# Mutating a nanobody against molybdopterin-guanine dinucleotide biosynthesis protein B

The target is molybdopterin-guanine dinucleotide biosynthesis protein B from Nitrospirota.

Target sequence: MPPVVSFVAASSNSGKTTLIEKIVPILKVRGLRVAVIKHASKGFDVDQPGKDSWRFQEAGADAVVLVGPEQLAVMRRLTGPPAPGEVELLAGNVDIIIKEGFKQDEINRIEVFRAGVSAERPLSLDDPSFLALVSDKPFSVPIPRFDLDDAEGVAEFIVRLHGL

Starting nanobody, numbered sequentially: EVQLVESGGGVVQPGRSLRLSCAASGFTISSYLMHWVRQAPGKGLEWIGNIFPDGSTLYNPSLKSLVTISRDDSTNTLYLQMNSLRAEDTAIYYCARIDVPRPGEKKNNYWGKGTLVTVSS

In silico complex, binder last:
């Protein structure tokens, strides 16, 4: 099982997605294979109406698999929550798994905090179990702290922490 | 038994430099991620920086130009070099071994008792 690092925030619009979008290419330049797992608590729609794959799903298929020359897509109906570790296995042959939005289930969590969006203070002020805090303001926390725009520093930290 | 003992604190004038030491026993210091953390009077804990087993370092961006962390493996000792000290650097300075949590493993954290640095004119 490759290392798993979760990016979490107390509030939406904290910059998690933007930070991950910057970190992935940095890790790729280092030759690492990267998987990203997103928790879409309100559901998601990645297919387009009218496409063959969409039509198969609308017809009630329990799974639709698209096989192209450079991509594979699997869309599967869930009858219940995935088993522990099942989603990580779908990430497959990678060197690191990045999770977004798995606030309560991960022990390797990095907090992302942006002032003025809703939460008044970062979770890390009261919970040192976070690996690091990435924030747009300085806070006195006992864990590593990075500026919100320092994707290079965060990527380096992750690489060094896991011996990659 | 894991022990961390800080030393080298004291009263120092603003603008001066100071080197703190952290003697480690009960484990090999170069096998673990080691941190320096400080606490100013009436403030919360503030991370200063760390040193990885491979010797690379990472620093709090607010302190990056003022501090250097190093390690002497032959004496099992961690160091914090502080330059251009200011009154706001008055704090108790701790070294710590803060283990990285892994799935199914307990996090082990070991802290020294700290050494007081007072920056006073």
């Amino acid at each position: 099982m490759p290392p798993v690092v979760s990016f979490v925030a107390a509030s939406s619009n904290s910059g998690k997605t933007t930070l991950i979008e910057k970190i992935v290419p940095i890790l790729k330049v280092r030759g690492l294979r990267v998987a990203v797992i997103k928790h879409a608590s309100k559901g998601f729609d990645v297919d387009q109406p009218g496409k063959d794959s969409w039509r198969f799903q609308e017809a009630g298929a329990d799974a639709v698999v698209l096989v192209g020359p450079e991509q594979l897509a699997v869309m599967r109906r869930l009858t219940g929550p995935p088993a522990p570790g099942e989603v990580e296995l779908l990430a497959g042959n990678v060197d690191i798994i990045i999770k977004e939005g798995f606030k309560q289930d991960e022990i390797n969590r990095i907090e992302v905090f942006r002032a003025g969006v809703s939460a008044e203070r970062p979770l890390s002020l009261d919970d040192p179990s976070f690996l690091a805090l990435v924030s747009d303001k300085p806070f006195s926390v006992p864990i590593p702290r990075f500026d919100l725009d320092d994707a290079e520093g965060v990527a380096e930290f992750i690489v060094r922490l896991h011996g990659l | 038994e894991v022990q961390l003992v800080e030393s080298g604190g004291g009263v120092v004038q603003p603008g001066r430099s100071l080197r703190l030491s952290c003697a480690a026993s009960g484990f090999t210091i170069s096998s673990y991620l080691m941190h320096w953390v400080r606490q100013a009077p009436g403030k919360g804990l503030e991370w200063i920086g760390n040193i990885f087993p491979d010797g690379s370092t990472l620093y709090n961006p607010s302190l990056k130009s003022l501090v250097t962390i190093s390690r002497d493996d032959s004496t099992n000792t961690l160091y914090l070099q502080m330059n251009s000290l200011r009154a706001e650097d008055t704090a108790i300075y701790y070294c710590a071994r803060i283990d990285v949590p892994r799935p199914g493993e307990k996090k082990n954290n070991y802290w020294g008792k700290g050494t007081l640095v007072t920056v006073s004119s």

All structures and binding outcomes here are computed predictions, with no experimental measurements behind them.

## F52Y and R102K

Carrying F52Y and R102K, the binder is predicted to bind less readily than the starting design, which remains the baseline. In CDR2, Phe52 originally rests against target Phe157 and Arg160, while Arg102 in CDR3 only grazes target Ile107. The mutant cannot be placed reliably on the target. The added hydroxyl may suit the Phe52 site poorly, but the two mutations cannot be judged separately.

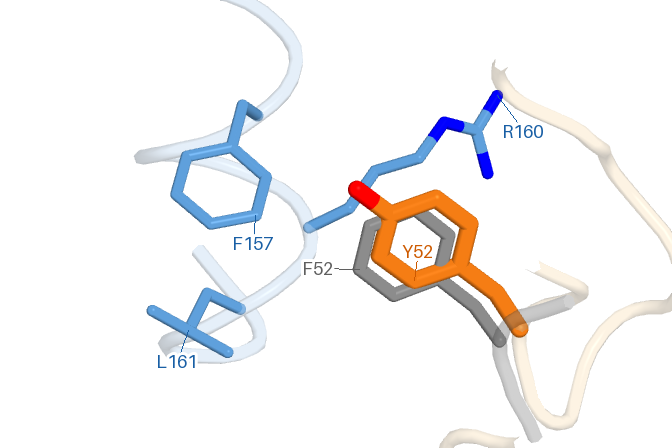
F52Y beside target Phe157, Arg160 and Leu161, with the old side chain gray, the new one orange and target residues blue. Here and below, any dashes link polar atoms that lie close in one sampled model; the discussion ignores those that don't recur across predictions.

## N108E

In the N108E mutant, predicted recognition of the target improves over the baseline. Neither asparagine nor glutamate at this CDR3 position makes a lasting target contact, so local contacts do not explain the gain.

Elsewhere, binder Leu45 and Thr57 gain backbone hydrogen bonds to target Ser140 and Arg160, respectively, and binder Phe52 reaches target Leu161. Binder Asp54 loses its salt bridge to target Arg160, and binder Pro61 leaves target Arg145 and Asp147. N108E is carried forward in the new baseline.

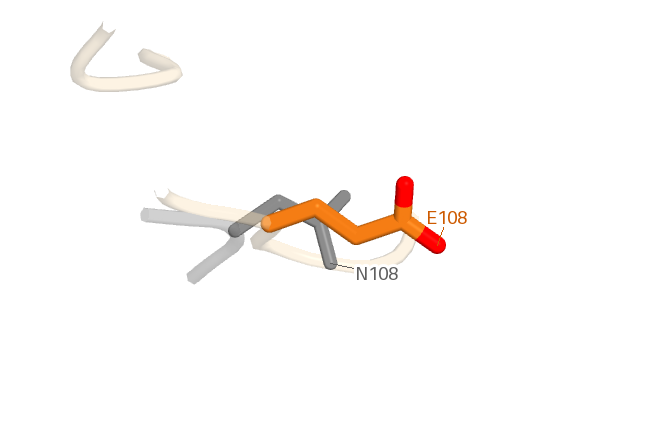
N108E, with the old binder laid onto the new pose and no target residue near enough to draw.

## R102F and K107S

For the mutant with R102F and K107S, computed binding shows a loss relative to the baseline. Binder Arg102 had lain against target Pro3, and binder Lys107 against target Ser129. The new phenylalanine only brushes target Ile107, and the serine finds no steady partner. The reach or charge of the original CDR3 side chains may matter, and both are retained.

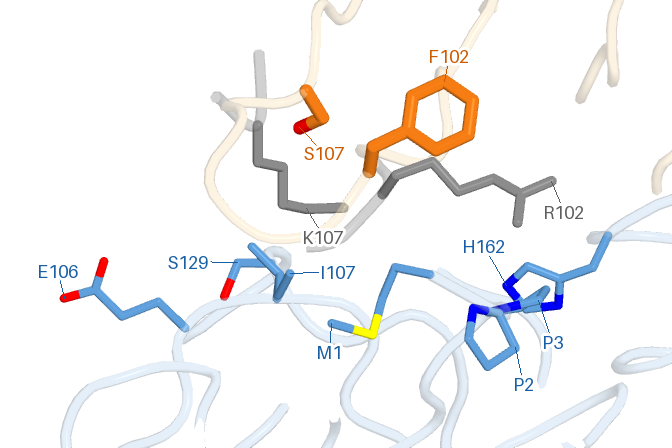
R102F and K107S with target residues including Pro3, Ile107 and Ser129.

## F52D

Judged against the baseline, F52D greatly diminishes predicted binding. The binder's phenyl ring had covered Phe157, Arg160 and Leu161 on a target helix; with aspartate, no dependable binding mode emerges. Although a carboxylate could in principle pair with arginine, it probably cannot replace a broad nonpolar face and is costly to bury.

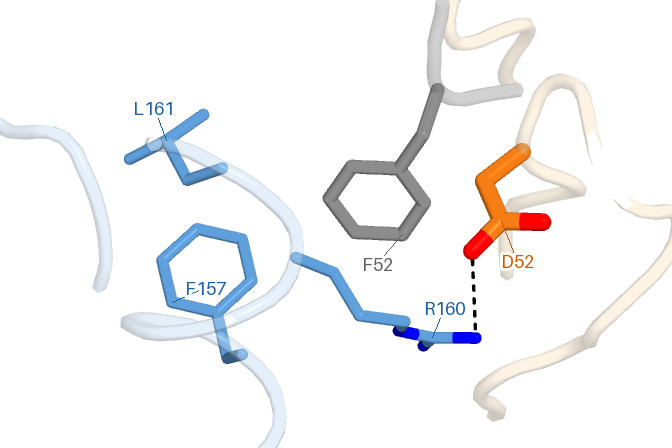
F52D beside target Phe157, Arg160 and Leu161.

## T57W and L58W

With T57W and L58W, the binder is expected to bind less readily than the baseline. Binder position 57 loses its backbone hydrogen bond to target Arg160 and makes no stable contact instead. Binder Leu58 had touched target Phe146 and Phe157; Trp58 keeps Phe146 but trades Phe157 for Glu156 and Arg160. Adjacent indoles may be too bulky for this stretch of CDR2, though either mutation could account for the loss.

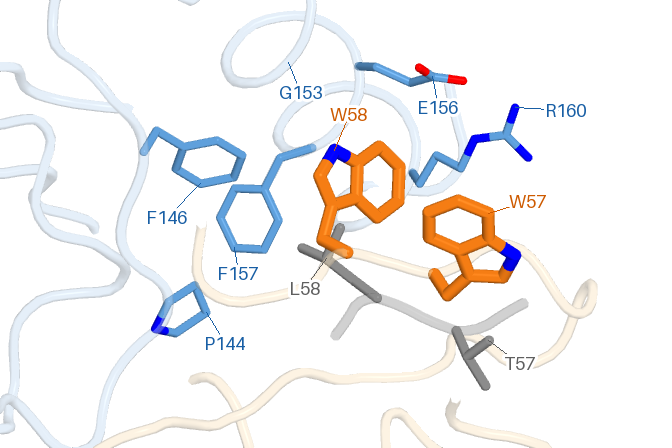
T57W and L58W with target residues including Phe146, Glu156, Phe157 and Arg160.

## F52V and K107T

In the mutant with F52V and K107T, predicted recognition is far poorer than in the baseline. No trustworthy complex replaces the one in which binder Phe52 met the target helix and binder Lys107 met target Ser129. Both new side chains are short and beta-branched and may fall short of those partners, but their separate effects are unknown.

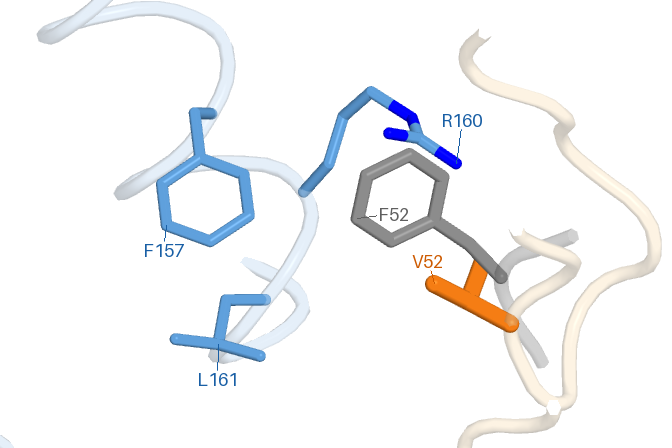
F52V beside target Phe157, Arg160 and Leu161.

## N50W

For N50W, computed binding is roughly at parity with the baseline. Binder Asn50 just skims target Pro144 and Phe157, whereas tryptophan settles against both and against Leu131. Binder Lys107 also gains a hydrogen bond to the backbone of target Ser129. There appears to be room for a large ring, yet the added contact brings no clear benefit, and Asn50 stays.

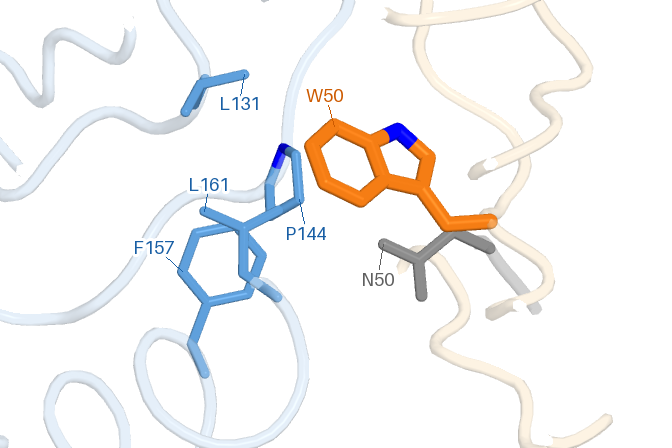
N50W among target Leu131, Pro144, Phe157 and Leu161.

## F52Q

Compared with the baseline, F52Q confers much weaker predicted binding. The contacts of binder Phe52 with target Phe157, Arg160 and Leu161 give way to an uncertain placement of the whole binder. Glutamine is neutral, so the earlier loss with aspartate is unlikely to reflect charge alone. Removal of the hydrophobic ring is the more plausible common cause.

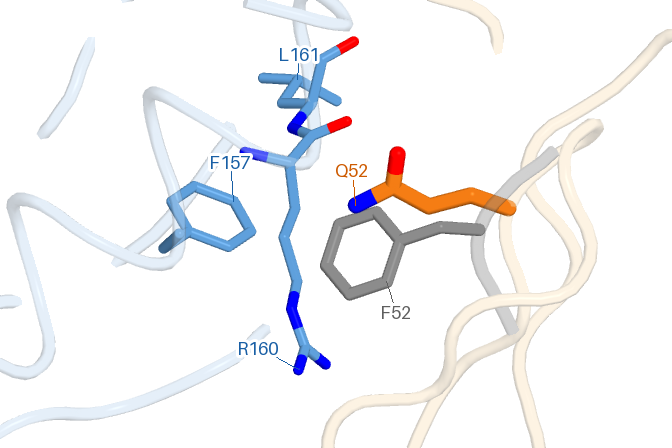
F52Q beside target Phe157, Arg160 and Leu161.

## I98M

Bearing I98M, the binder is predicted to bind about as before. In CDR3, Ile98 lightly touches target Leu131, and methionine makes similarly faint contact with target Pro142 and Ile143. Binder Asp54 regains its salt bridge while backbone hydrogen bonds elsewhere are lost. Position 98 seems to accept either hydrophobic residue, and the baseline is unchanged.

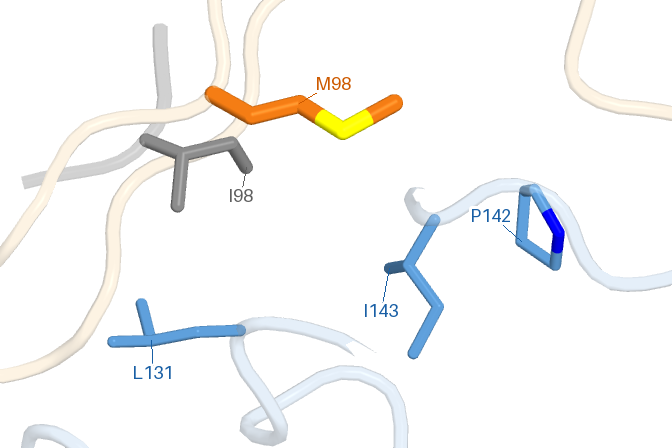
I98M near target Leu131, Pro142 and Ile143.

## N50M and F52I

With N50M and F52I together, modelled recognition is poorer than in the baseline. The binder shifts, and its Met50 lies against target Phe157. Binder Ile52 keeps target Arg160 but loses Phe157 and Leu161. This suggests that position 52 needs the shape of a ring as well as hydrophobicity, although N50M may share in the loss.

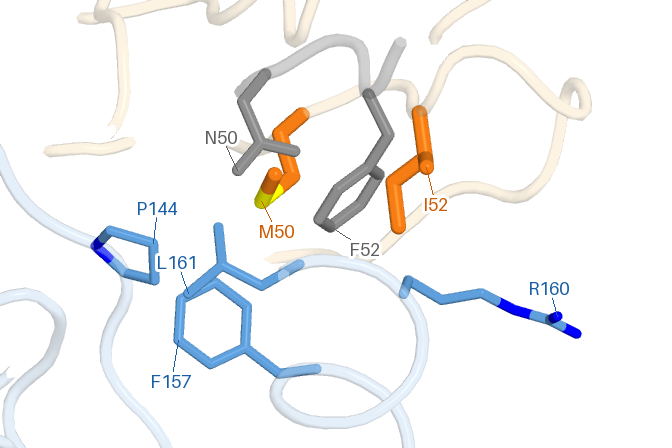
N50M and F52I with target Pro144, Phe157, Arg160 and Leu161.

## P103Y

For P103Y, the computed result is a large loss of binding relative to the baseline. Binder Pro103 had rested on target Met1, and the tyrosine mutant has no well-defined position on the target. Proline restricts the backbone and may hold CDR3 in a useful shape; alternatively, the larger tyrosine may not fit.

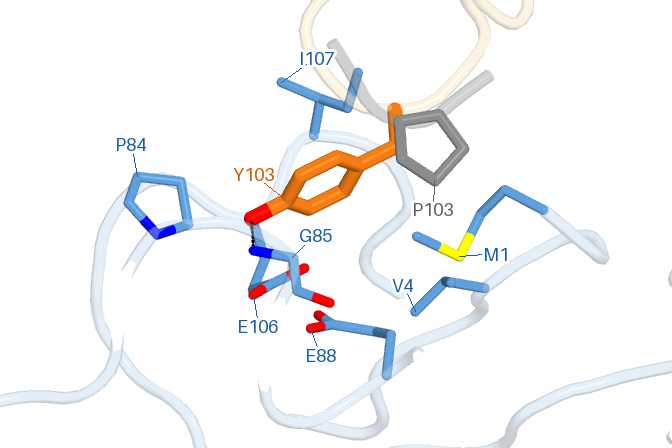
P103Y with target residues including Met1, Val4, Glu106 and Ile107.

## F52H and P101T

Judged against the baseline, F52H with P101T sharply reduces predicted binding. Binder Phe52 had covered the target helix, while binder Pro101 had touched target Ile107 and made a backbone hydrogen bond to target Asn108. The mutant yields no reliable complex. Histidine is aromatic but smaller and more polar than phenylalanine, and threonine may loosen CDR3; either could be responsible.

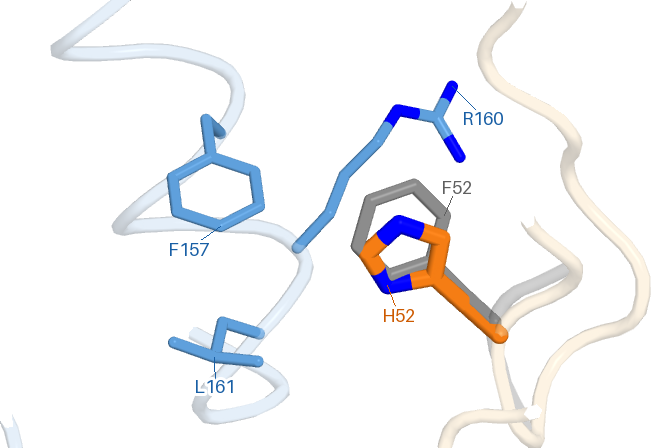
F52H beside target Phe157, Arg160 and Leu161.

## L58F and V100Y

Carrying L58F and V100Y, the binder is predicted to bind far more readily than the baseline. Binder Phe58 keeps leucine's contacts with target Phe146 and Phe157 and adds Glu156 and Arg160, whereas the earlier Trp58 gave up Phe157. Binder Tyr100 keeps valine's contact with target Leu161 and extends to Leu131.

The pose also shifts. Binder Glu46 meets target Ser140, binder Pro61 returns to target Arg145, and the Asp54 salt bridge re-forms. Binder Val37 leaves target Pro142, and the backbone hydrogen bonds gained with N108E disappear. The larger rings probably cover the target's nonpolar surface more fully, though neither can be credited alone. Both join N108E in the baseline.

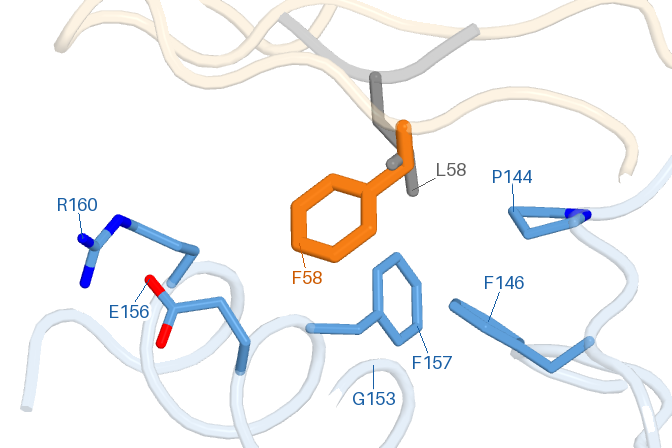
L58F with target residues including Phe146, Glu156, Phe157 and Arg160.

## S56D

In the S56D mutant, predicted recognition about equals that of the new baseline. Binder Ser56 hydrogen-bonds to target Arg160. Aspartate lies against that arginine and forms a salt bridge, but also brings its negative charge near target Glu156. Attraction and repulsion may cancel, and serine is retained.

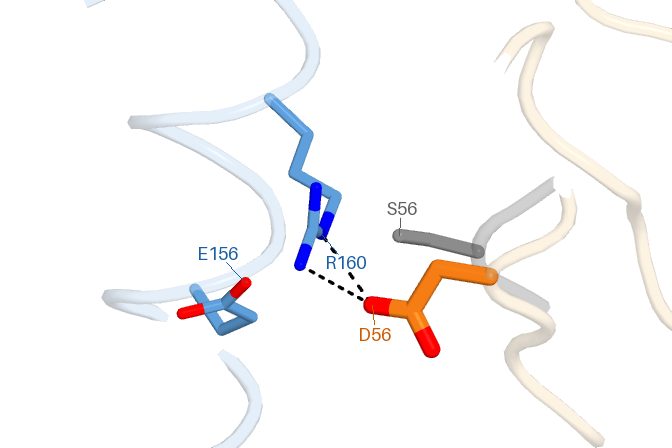
S56D near target Glu156 and Arg160.

## Y100F

For Y100F, computed binding is about level with the baseline. Binder Phe100 preserves tyrosine's contacts with target Leu131 and Leu161 and adds target Asn108 and His162. The hydroxyl therefore seems dispensable, but removing it offers no clear advantage, and tyrosine stays.

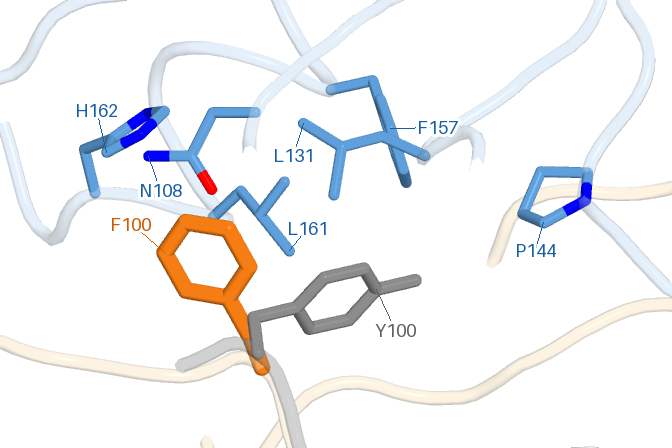
Y100F with target residues including Asn108, Leu131, Leu161 and His162.

## The design with L58F, V100Y and N108E

The best design overall carries L58F, V100Y and N108E. It is predicted to bind far better than the starting nanobody, and its interface is modelled with confidence.

Final sequence: EVQLVESGGGVVQPGRSLRLSCAASGFTISSYLMHWVRQAPGKGLEWIGNIFPDGSTFYNPSLKSLVTISRDDSTNTLYLQMNSLRAEDTAIYYCARIDYPRPGEKKENYWGKGTLVTVSS

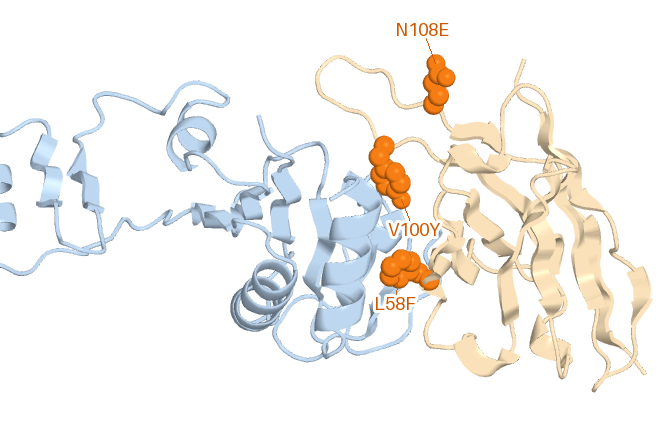
The final complex, with the target pale blue, the binder pale orange and side chains that differ from the start as orange spheres.

The predictions favor a binder that lays aromatic side chains over the target helix bearing Phe157, Arg160 and Leu161, and over neighboring Phe146 and Leu131. That means phenylalanine at binder position 52, and phenylalanine at 58 together with tyrosine or phenylalanine at 100. Binder Asp54 and Ser56 supply polar partners for target Arg160. Framework Leu45 and Trp47, never varied here, form backbone hydrogen bonds with target Val141 and between them cover Pro142 to Pro144. Glutamate is favored at binder position 108, though it makes no steady contact.

The predictions disfavor polar replacements for binder Phe52 and tyrosine in place of Pro103. Paired mutations also caution, less specifically, against other changes at 52, tryptophans at both 57 and 58, and changes to binder Pro101, Arg102 or Lys107. Extra bulk at 50 or a negative charge at 56 adds contact without clearly improving predicted binding.